The target is a DUF7344 domain-containing protein from Natronorubrum halophilum, possibly a single domain of it. Its site is a largely helical surface where nonpolar side chains lie among charged ones.

Target sequence: MSVESMNMTTLDLSLDSMYGILSEPRRRYVLYYFLDNDHANIEELSLQIVAWERHVSVDGVSEEQTQRLTSSLIHTHIPLLADHGLVDYDSRTGDIIIADGFADIRVTANRARSIEEGEVELTGSS

Starting 64-residue minibinder: SESEESEEEEEEEELERAVERLYKRMREEQEERGMSPEEVKLNEQWLQVLIEAERERLRRRRSQ

Modelled complex:
């Protein structure tokens, strides 16, 4: 078996891993955020995800909901994404940045976002 | 039709078996969690996206 420079991104992110990552709505929203951003603070990310989950503006989001999601992201979702090389998390600052492996899932995440926002977006279909 | 075509067929069969395993896994999880019809639809749609992405990746490797 040859392991030279080939496809370390594909070996790191199998179909089974991608399914596991994408089957959870909160992990999908994390990926969606990073389709358009290279960096986020965990609290900023949590607020945006809650707003998306509830289909409301951030004004309709309670602090309790945001804190629950922050805890869930820190203990479950962010570690899983980091283990797959998709993001890096600095627990000292709460900052998250995309990592090299994100390129491996970017196309899939972008298509998933189009589907989940419904309707293939009236203007972006084609 | 002997060695190189046979290897491509084996890779396609292996991918199809992986796809079958993923669909079975998805269905089992949907039943365990009692997913809504909307959640089921979403899971199926982007599972299709994953499968197509993997097929495209394999085609590109073979073209190089």
């Amino acid at each position: 078996m040859s392991v030279e420079s080939m496809n370390m991104t594909t070996l790191d992110l199998s179909l089974d891993s991608m399914y596991g990552i994408l089957s959870e709505p909160r992990r999908r929203y994390v990926l969606y955020y990073f389709l358009d951003n290279d960096h986020a603070n965990i609290e900023e990310l949590s607020l945006q995800i809650v707003a998306w989950e509830r289909h409301v503006s951030v004004d309709g989001v309670s602090e309790e909901q945001t804190q629950r999601l922050t805890s869930s992201l820190i203990h479950t979702h962010i570690p899983l994404l980091a283990d797959h090389g998709l993001v890096d998390y600095d627990s000292r600052t709460g900052d998250i940045i995309i990592a090299d492996g994100f390129a491996d899932i970017r196309v899939t995440a972008n298509r998933a976002r189009s589907i989940e926002e419904g309707e293939v977006e009236l203007t972006g279909s084609s | 039709s002997e060695s190189e075509e046979s290897e491509e067929e084996e890779e396609e069969e292996e991918l199809e078996r992986a796809v079958e395993r993923l669909y079975k896994r998805m269905r089992e999880e949907q039943e365990e969690r009692g997913m809504s019809p909307e959640e089921v639809k979403l899971n199926e749609q982007w599972l299709q996206v994953l499968i197509e992405a993997e097929r495209e990746r394999l085609r590109r490797r073979r073209s190089q």

On binder helix 1, Leu22, Arg25, Met26 and Glu29 gather around target Tyr19. Binder helix 2 lays Trp46, Val49 and Leu50 across a patch that includes target Leu22, Thr108 and Ala112. All structures here are computed, and every outcome is a prediction drawn from a modeled interface, not a measurement. Mutations are always in the binder, and each variant is compared with its parent sequence, the best design so far.

## Variant 1: E29M, L42Y, R57I, R61F

Binder Glu29 hydrogen-bonds to target Tyr19 and Leu42 rests against target Glu116, while neither arginine has a steady partner. Predicted binding is weaker. The variant cannot be placed reliably on the target, so contacts offer no explanation.

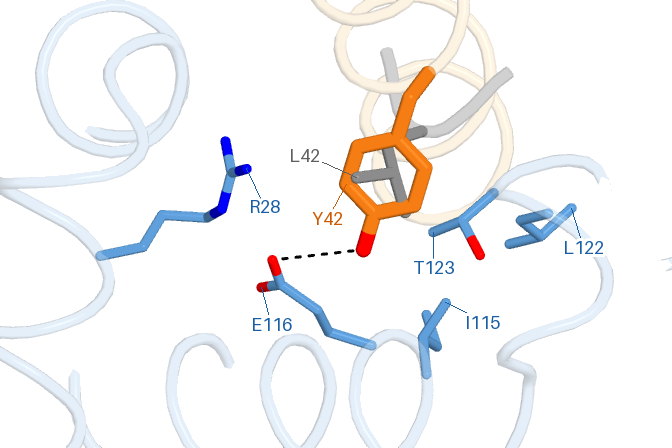
L42Y near target Arg28, Ile115 and Glu116, with the old side chain gray, the new one orange and target residues blue. The close-ups each come from a single predicted structure, whose polar contacts are dashed; some don't hold up in repeat predictions, and the text doesn't count them.

## Variant 2: M26N, E54W

Binder Met26 touches target Tyr19, and Glu54 touches target Leu15. The pair is predicted to be neutral. Asn26 hydrogen-bonds to that tyrosine and Trp54 spreads over target Leu13 to Leu15, but binder Glu29 loses its hydrogen bond and Leu42 its packing, so gains and losses may cancel.

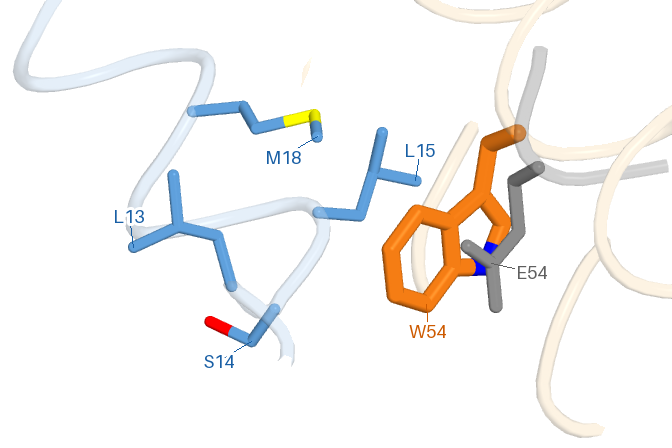
E54W beside target Leu13, Ser14 and Leu15.

## Variant 3: E29P, R61M

Of these binder residues, only Glu29 steadily engages the target, at Tyr19. The variant underperforms in silico and yields no dependable complex. Proline lacks a backbone amide hydrogen and may distort helix 1, though its effect is not isolated.

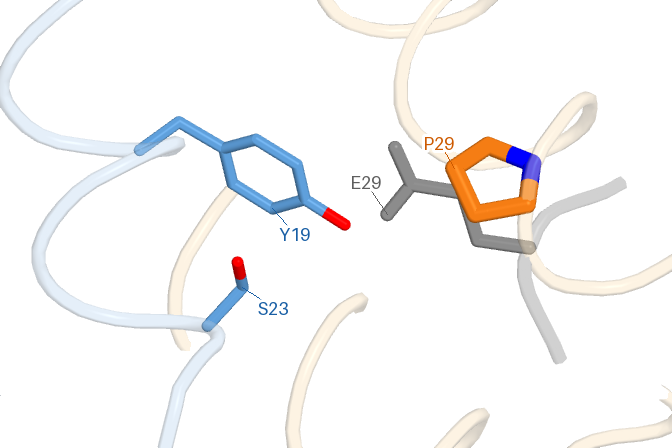
E29P near target Tyr19 and Ser23.

## Variant 4: N43T, E54I, R57Q, R61T

Binder Asn43 grazes target Ser23 and Arg28, Glu54 meets target Leu15, and the two binder arginines have no lasting contact. Predicted binding is essentially unchanged. Ile54 still meets the same leucine, suggesting that this contact does not need an acid.

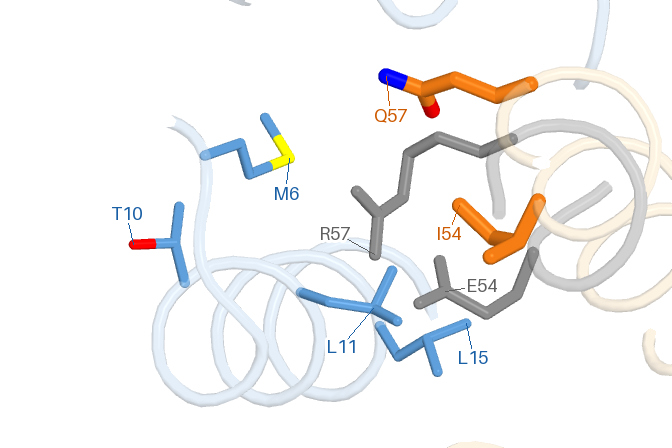
E54I and R57Q with target Met6, Leu11 and Leu15.

## Variant 5: V49Y, R61Q

Binder Val49 sits against target Thr108 and Arg111, while Arg61 has no regular partner. These mutations are predicted to be neutral. Tyr49 touches the same two residues, so its larger ring apparently adds little.

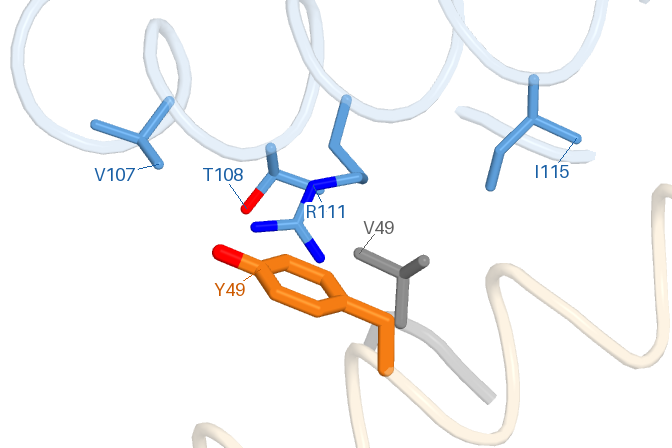
V49Y beside target Thr108, Arg111 and Ile115.

## Variant 6: V49L, A53M

Binder Val49 contacts target Thr108 and Arg111, and Ala53, a helical turn along, only brushes the threonine. Predicted binding is much stronger, and this becomes the parent sequence.

Leu49 now meets target Arg111 and Ala112, Met53 covers target Thr108 and Arg111, and binder Trp46 gains target Ile115. The longer nonpolar chains probably fill space along this helix together, since even arginine offers a hydrocarbon stem to pack against. Binder Glu29 loses its hydrogen bond, which therefore seems dispensable.

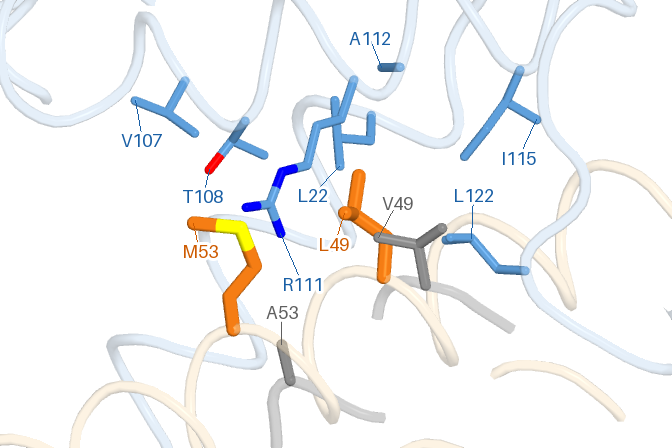
V49L and A53M with target Thr108, Arg111 and Ala112.

## Variant 7: E14M, R17K, Q45M, L47M

Binder Gln45 lies against target Ile115 and Leu47 against target Tyr19. Glu14 skims target Leu11, and Arg17 has no steady contact. The set is predicted to be deleterious. Met45 and Met47 keep those partners, but binder Trp46 loses target Ile115 and a hydrogen bond to the backbone of target Leu22. That rearrangement may outweigh the new packing nearby.

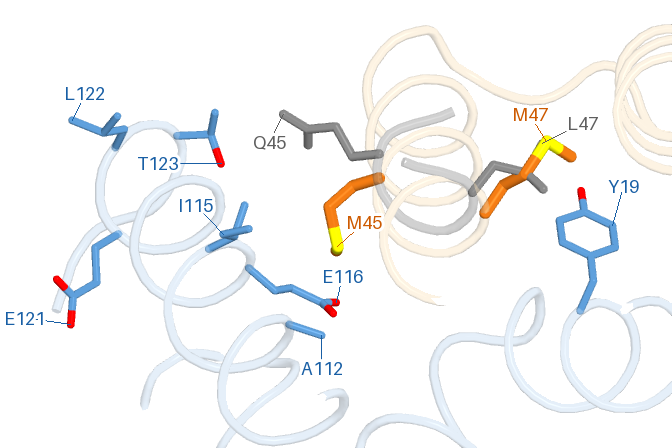
Q45M and L47M with target Tyr19, Ala112 and Ile115.

## Variant 8: Q45N, L49Y

In the parent sequence, Gln45 contacts target Ile115, and Leu49 contacts target Arg111 and Ala112. Predicted binding is much weaker. The shorter Asn45 scarcely reaches its partner, Tyr49 leaves the alanine for target Thr108 and Leu122, and binder Trp46 again loses contacts. Tyrosine looked no better than valine earlier, so it may forfeit an advantage of leucine.

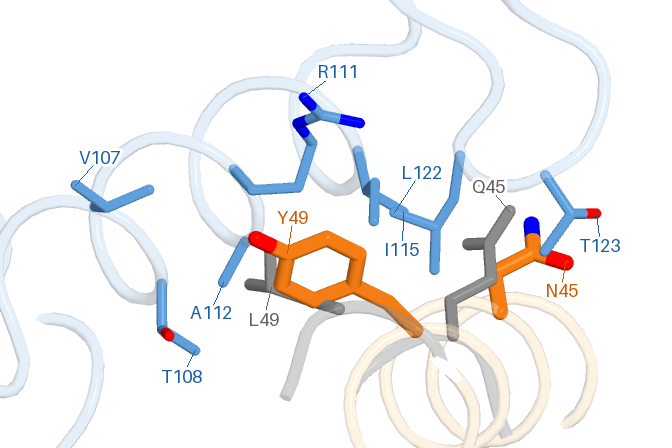
L49Y and Q45N near target Arg111, Ala112 and Ile115.

## Variant 9: R21K, E52K

Binder Arg21 forms a salt bridge with target Asp12, and Glu52 just reaches target Leu122. In silico, the variant performs about as well as its parent. Neither lysine finds a steady partner, suggesting that the bridge contributes little.

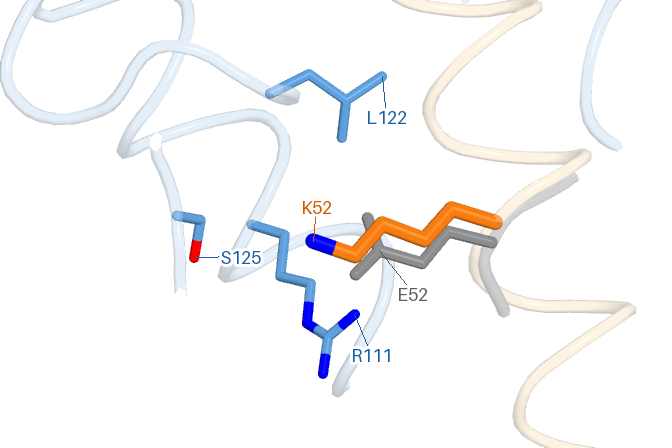
E52K near target Arg111 and Leu122.

## Variant 10: L15W, E52W

The binder's Leu15 lightly touches target Leu11 and Leu15, and Glu52 grazes target Leu122. The pair is predicted to be strongly deleterious. No reliable arrangement emerges, so whether the bulky rings crowd the interface or disturb the binder's fold remains open.

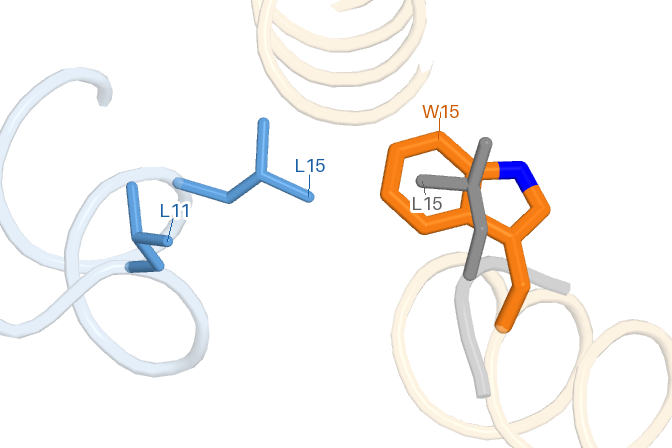
Binder L15W beside target Leu11 and Leu15.

## Variant 11: A18Y, R25M, M26I, L49G

Binder Ala18 touches target Leu11, Arg25 pairs with target Asp16 and joins Met26 on target Tyr19, and Leu49 covers target Arg111 and Ala112. The variant underperforms by a wide margin in silico, with no trustworthy placement. Glycine removes a packing side chain and tends to loosen helices, but any of the mutations could contribute.

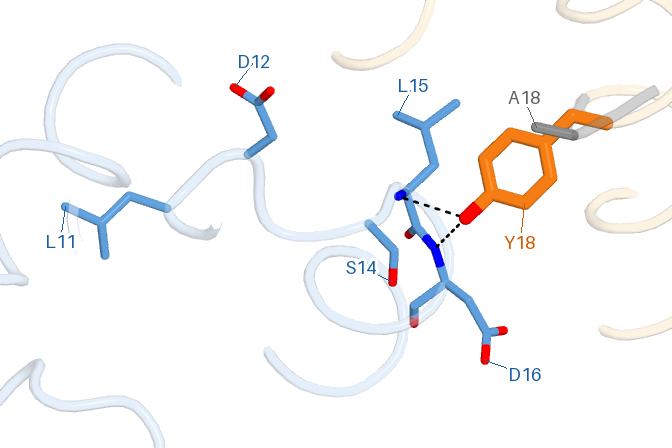
A18Y near target Leu11, Asp12 and Leu15.

## Variant 12: L50W, E56N

Binder Leu50 nestles among target Met18, Tyr19 and Leu22, while Glu56 forms a salt bridge with target Arg111. Predicted binding is far weaker. Trp50 leaves the tyrosine and reaches target Ile105 and Thr108, binder Trp46 and Met53 each shed contacts, and the bridge disappears. The large ring may displace its neighbors, although the lost charge could also matter.

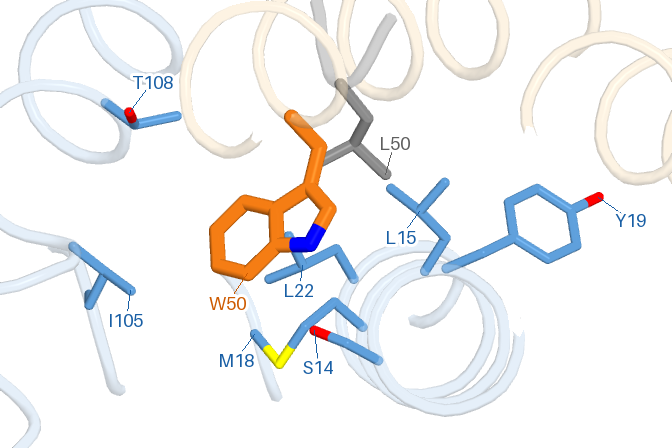
L50W among target Met18, Tyr19, Leu22 and Ile105.

## Variant 13: E14D, E29K, W46E, L50P

Binder Glu14 and Glu29 make only glancing contacts. Trp46 spans target Leu22, Arg28, Ala112 and Ile115, and Leu50 covers target Met18, Tyr19 and Leu22. The combination is predicted to be highly deleterious, and its position on the target is uncertain. A charge in a largely nonpolar patch and a proline within helix 2 are both plausible causes.

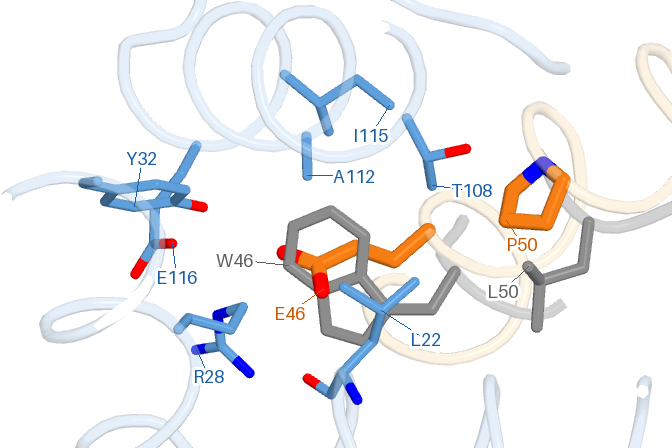
W46E and L50P, laid onto the parent's pose, near target Leu22, Arg28 and Ala112.

## Variant 14: Q45K, W46L

Binder Gln45 touches target Ile115. Trp46 hydrogen-bonds to the backbone of target Leu22 and lies among that residue and target Arg28, Ala112 and Ile115. The variant outperforms in silico and becomes the parent sequence.

Lys45 keeps the isoleucine contact and adds a salt bridge to target Glu119, while Leu46 retains target Arg28 and Ala112. The tryptophan thus appears replaceable, and the gain may come from the charge pair, an easier fit for leucine, or both.

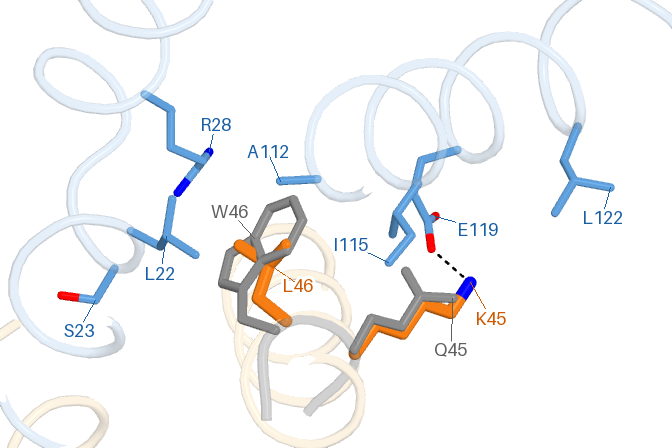
W46L and Q45K with target Arg28, Ala112, Ile115 and Glu119.

## Variant 15: L42F, L47I, Q48E, E54R

Binder Leu42 contacts target Glu116, Leu47 meets target Tyr19, and Glu54 touches target Leu11 and Leu15. Gln48 has no steady partner. These mutations are predicted to be beneficial, and all are carried forward.

Phe42 extends to target Arg28 and Ile115, Ile47 keeps the tyrosine, Arg54 keeps target Leu15, and Glu48 stays unengaged. Binder Arg21 replaces Arg25 in the salt bridge to target Asp16. The ring's broader packing is a plausible contributor, but it is not tested alone.

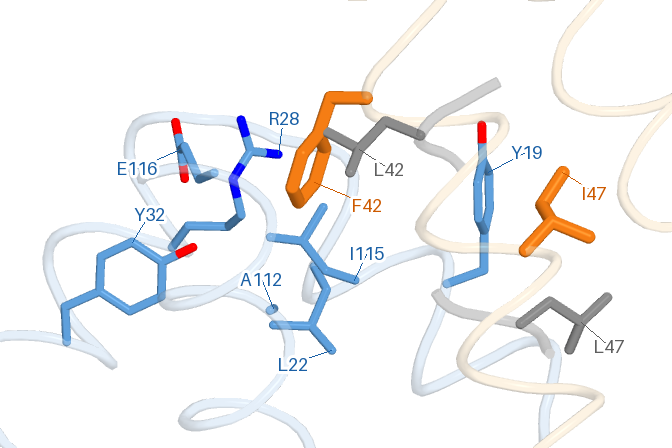
L42F and L47I with target Tyr19, Arg28, Ile115 and Glu116.

## Variant 16: F42I, I47Y

Binder Phe42 spans target Arg28, Ile115 and Glu116, and Ile47 leans on target Tyr19. Predicted binding is weaker. Ile42 touches only target Glu116 and Glu119, and Tyr47 has no stable contact, so reduced packing at either position may be responsible.

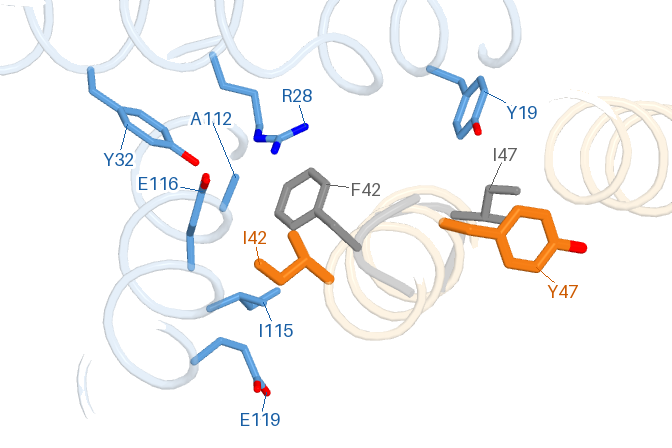
F42I and I47Y near target Tyr19, Arg28 and Glu116.

## What the predictions favor

The best design overall is variant 15, which carries L42F, Q45K, W46L, L47I, Q48E, V49L, A53M and E54R. Its interface is modeled with confidence, and its predicted binding is much stronger than that of the starting design.

Final sequence: SESEESEEEEEEEELERAVERLYKRMREEQEERGMSPEEVKFNEKLIELLIEMRRERLRRRRSQ

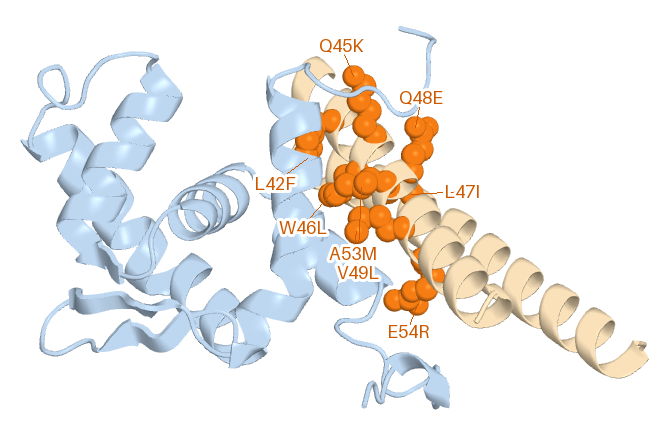
The final complex, with the target pale blue, the binder pale orange and side chains that differ from the start as orange spheres.

The predictions favor a binder that surrounds target Tyr19, here with binder Leu22, Arg25, Met26, Leu46, Ile47 and Leu50 among others. They also favor flexible nonpolar chains, binder Leu49 and Met53, along the target helix from Val107 to Ile115, and a phenylalanine at binder position 42 reaching target Arg28. These preferences are inferred from mutations made in groups.

Positive side chains appear to suit the acidic rim, where binder Arg21 pairs with target Asp16 and Arg57 with target Asp12. Individual bridges come and go, however: in the final model, binder Lys45 keeps only its packing against target Ile115. Binder position 54 tolerates varied chemistry.

The variants with weaker predicted binding argue against proline or glycine in the contacting helices, an acid at binder position 46, tryptophans at 15 and 52 together, and large aromatic rings in place of the aliphatic side chains at 47, 49 and 50.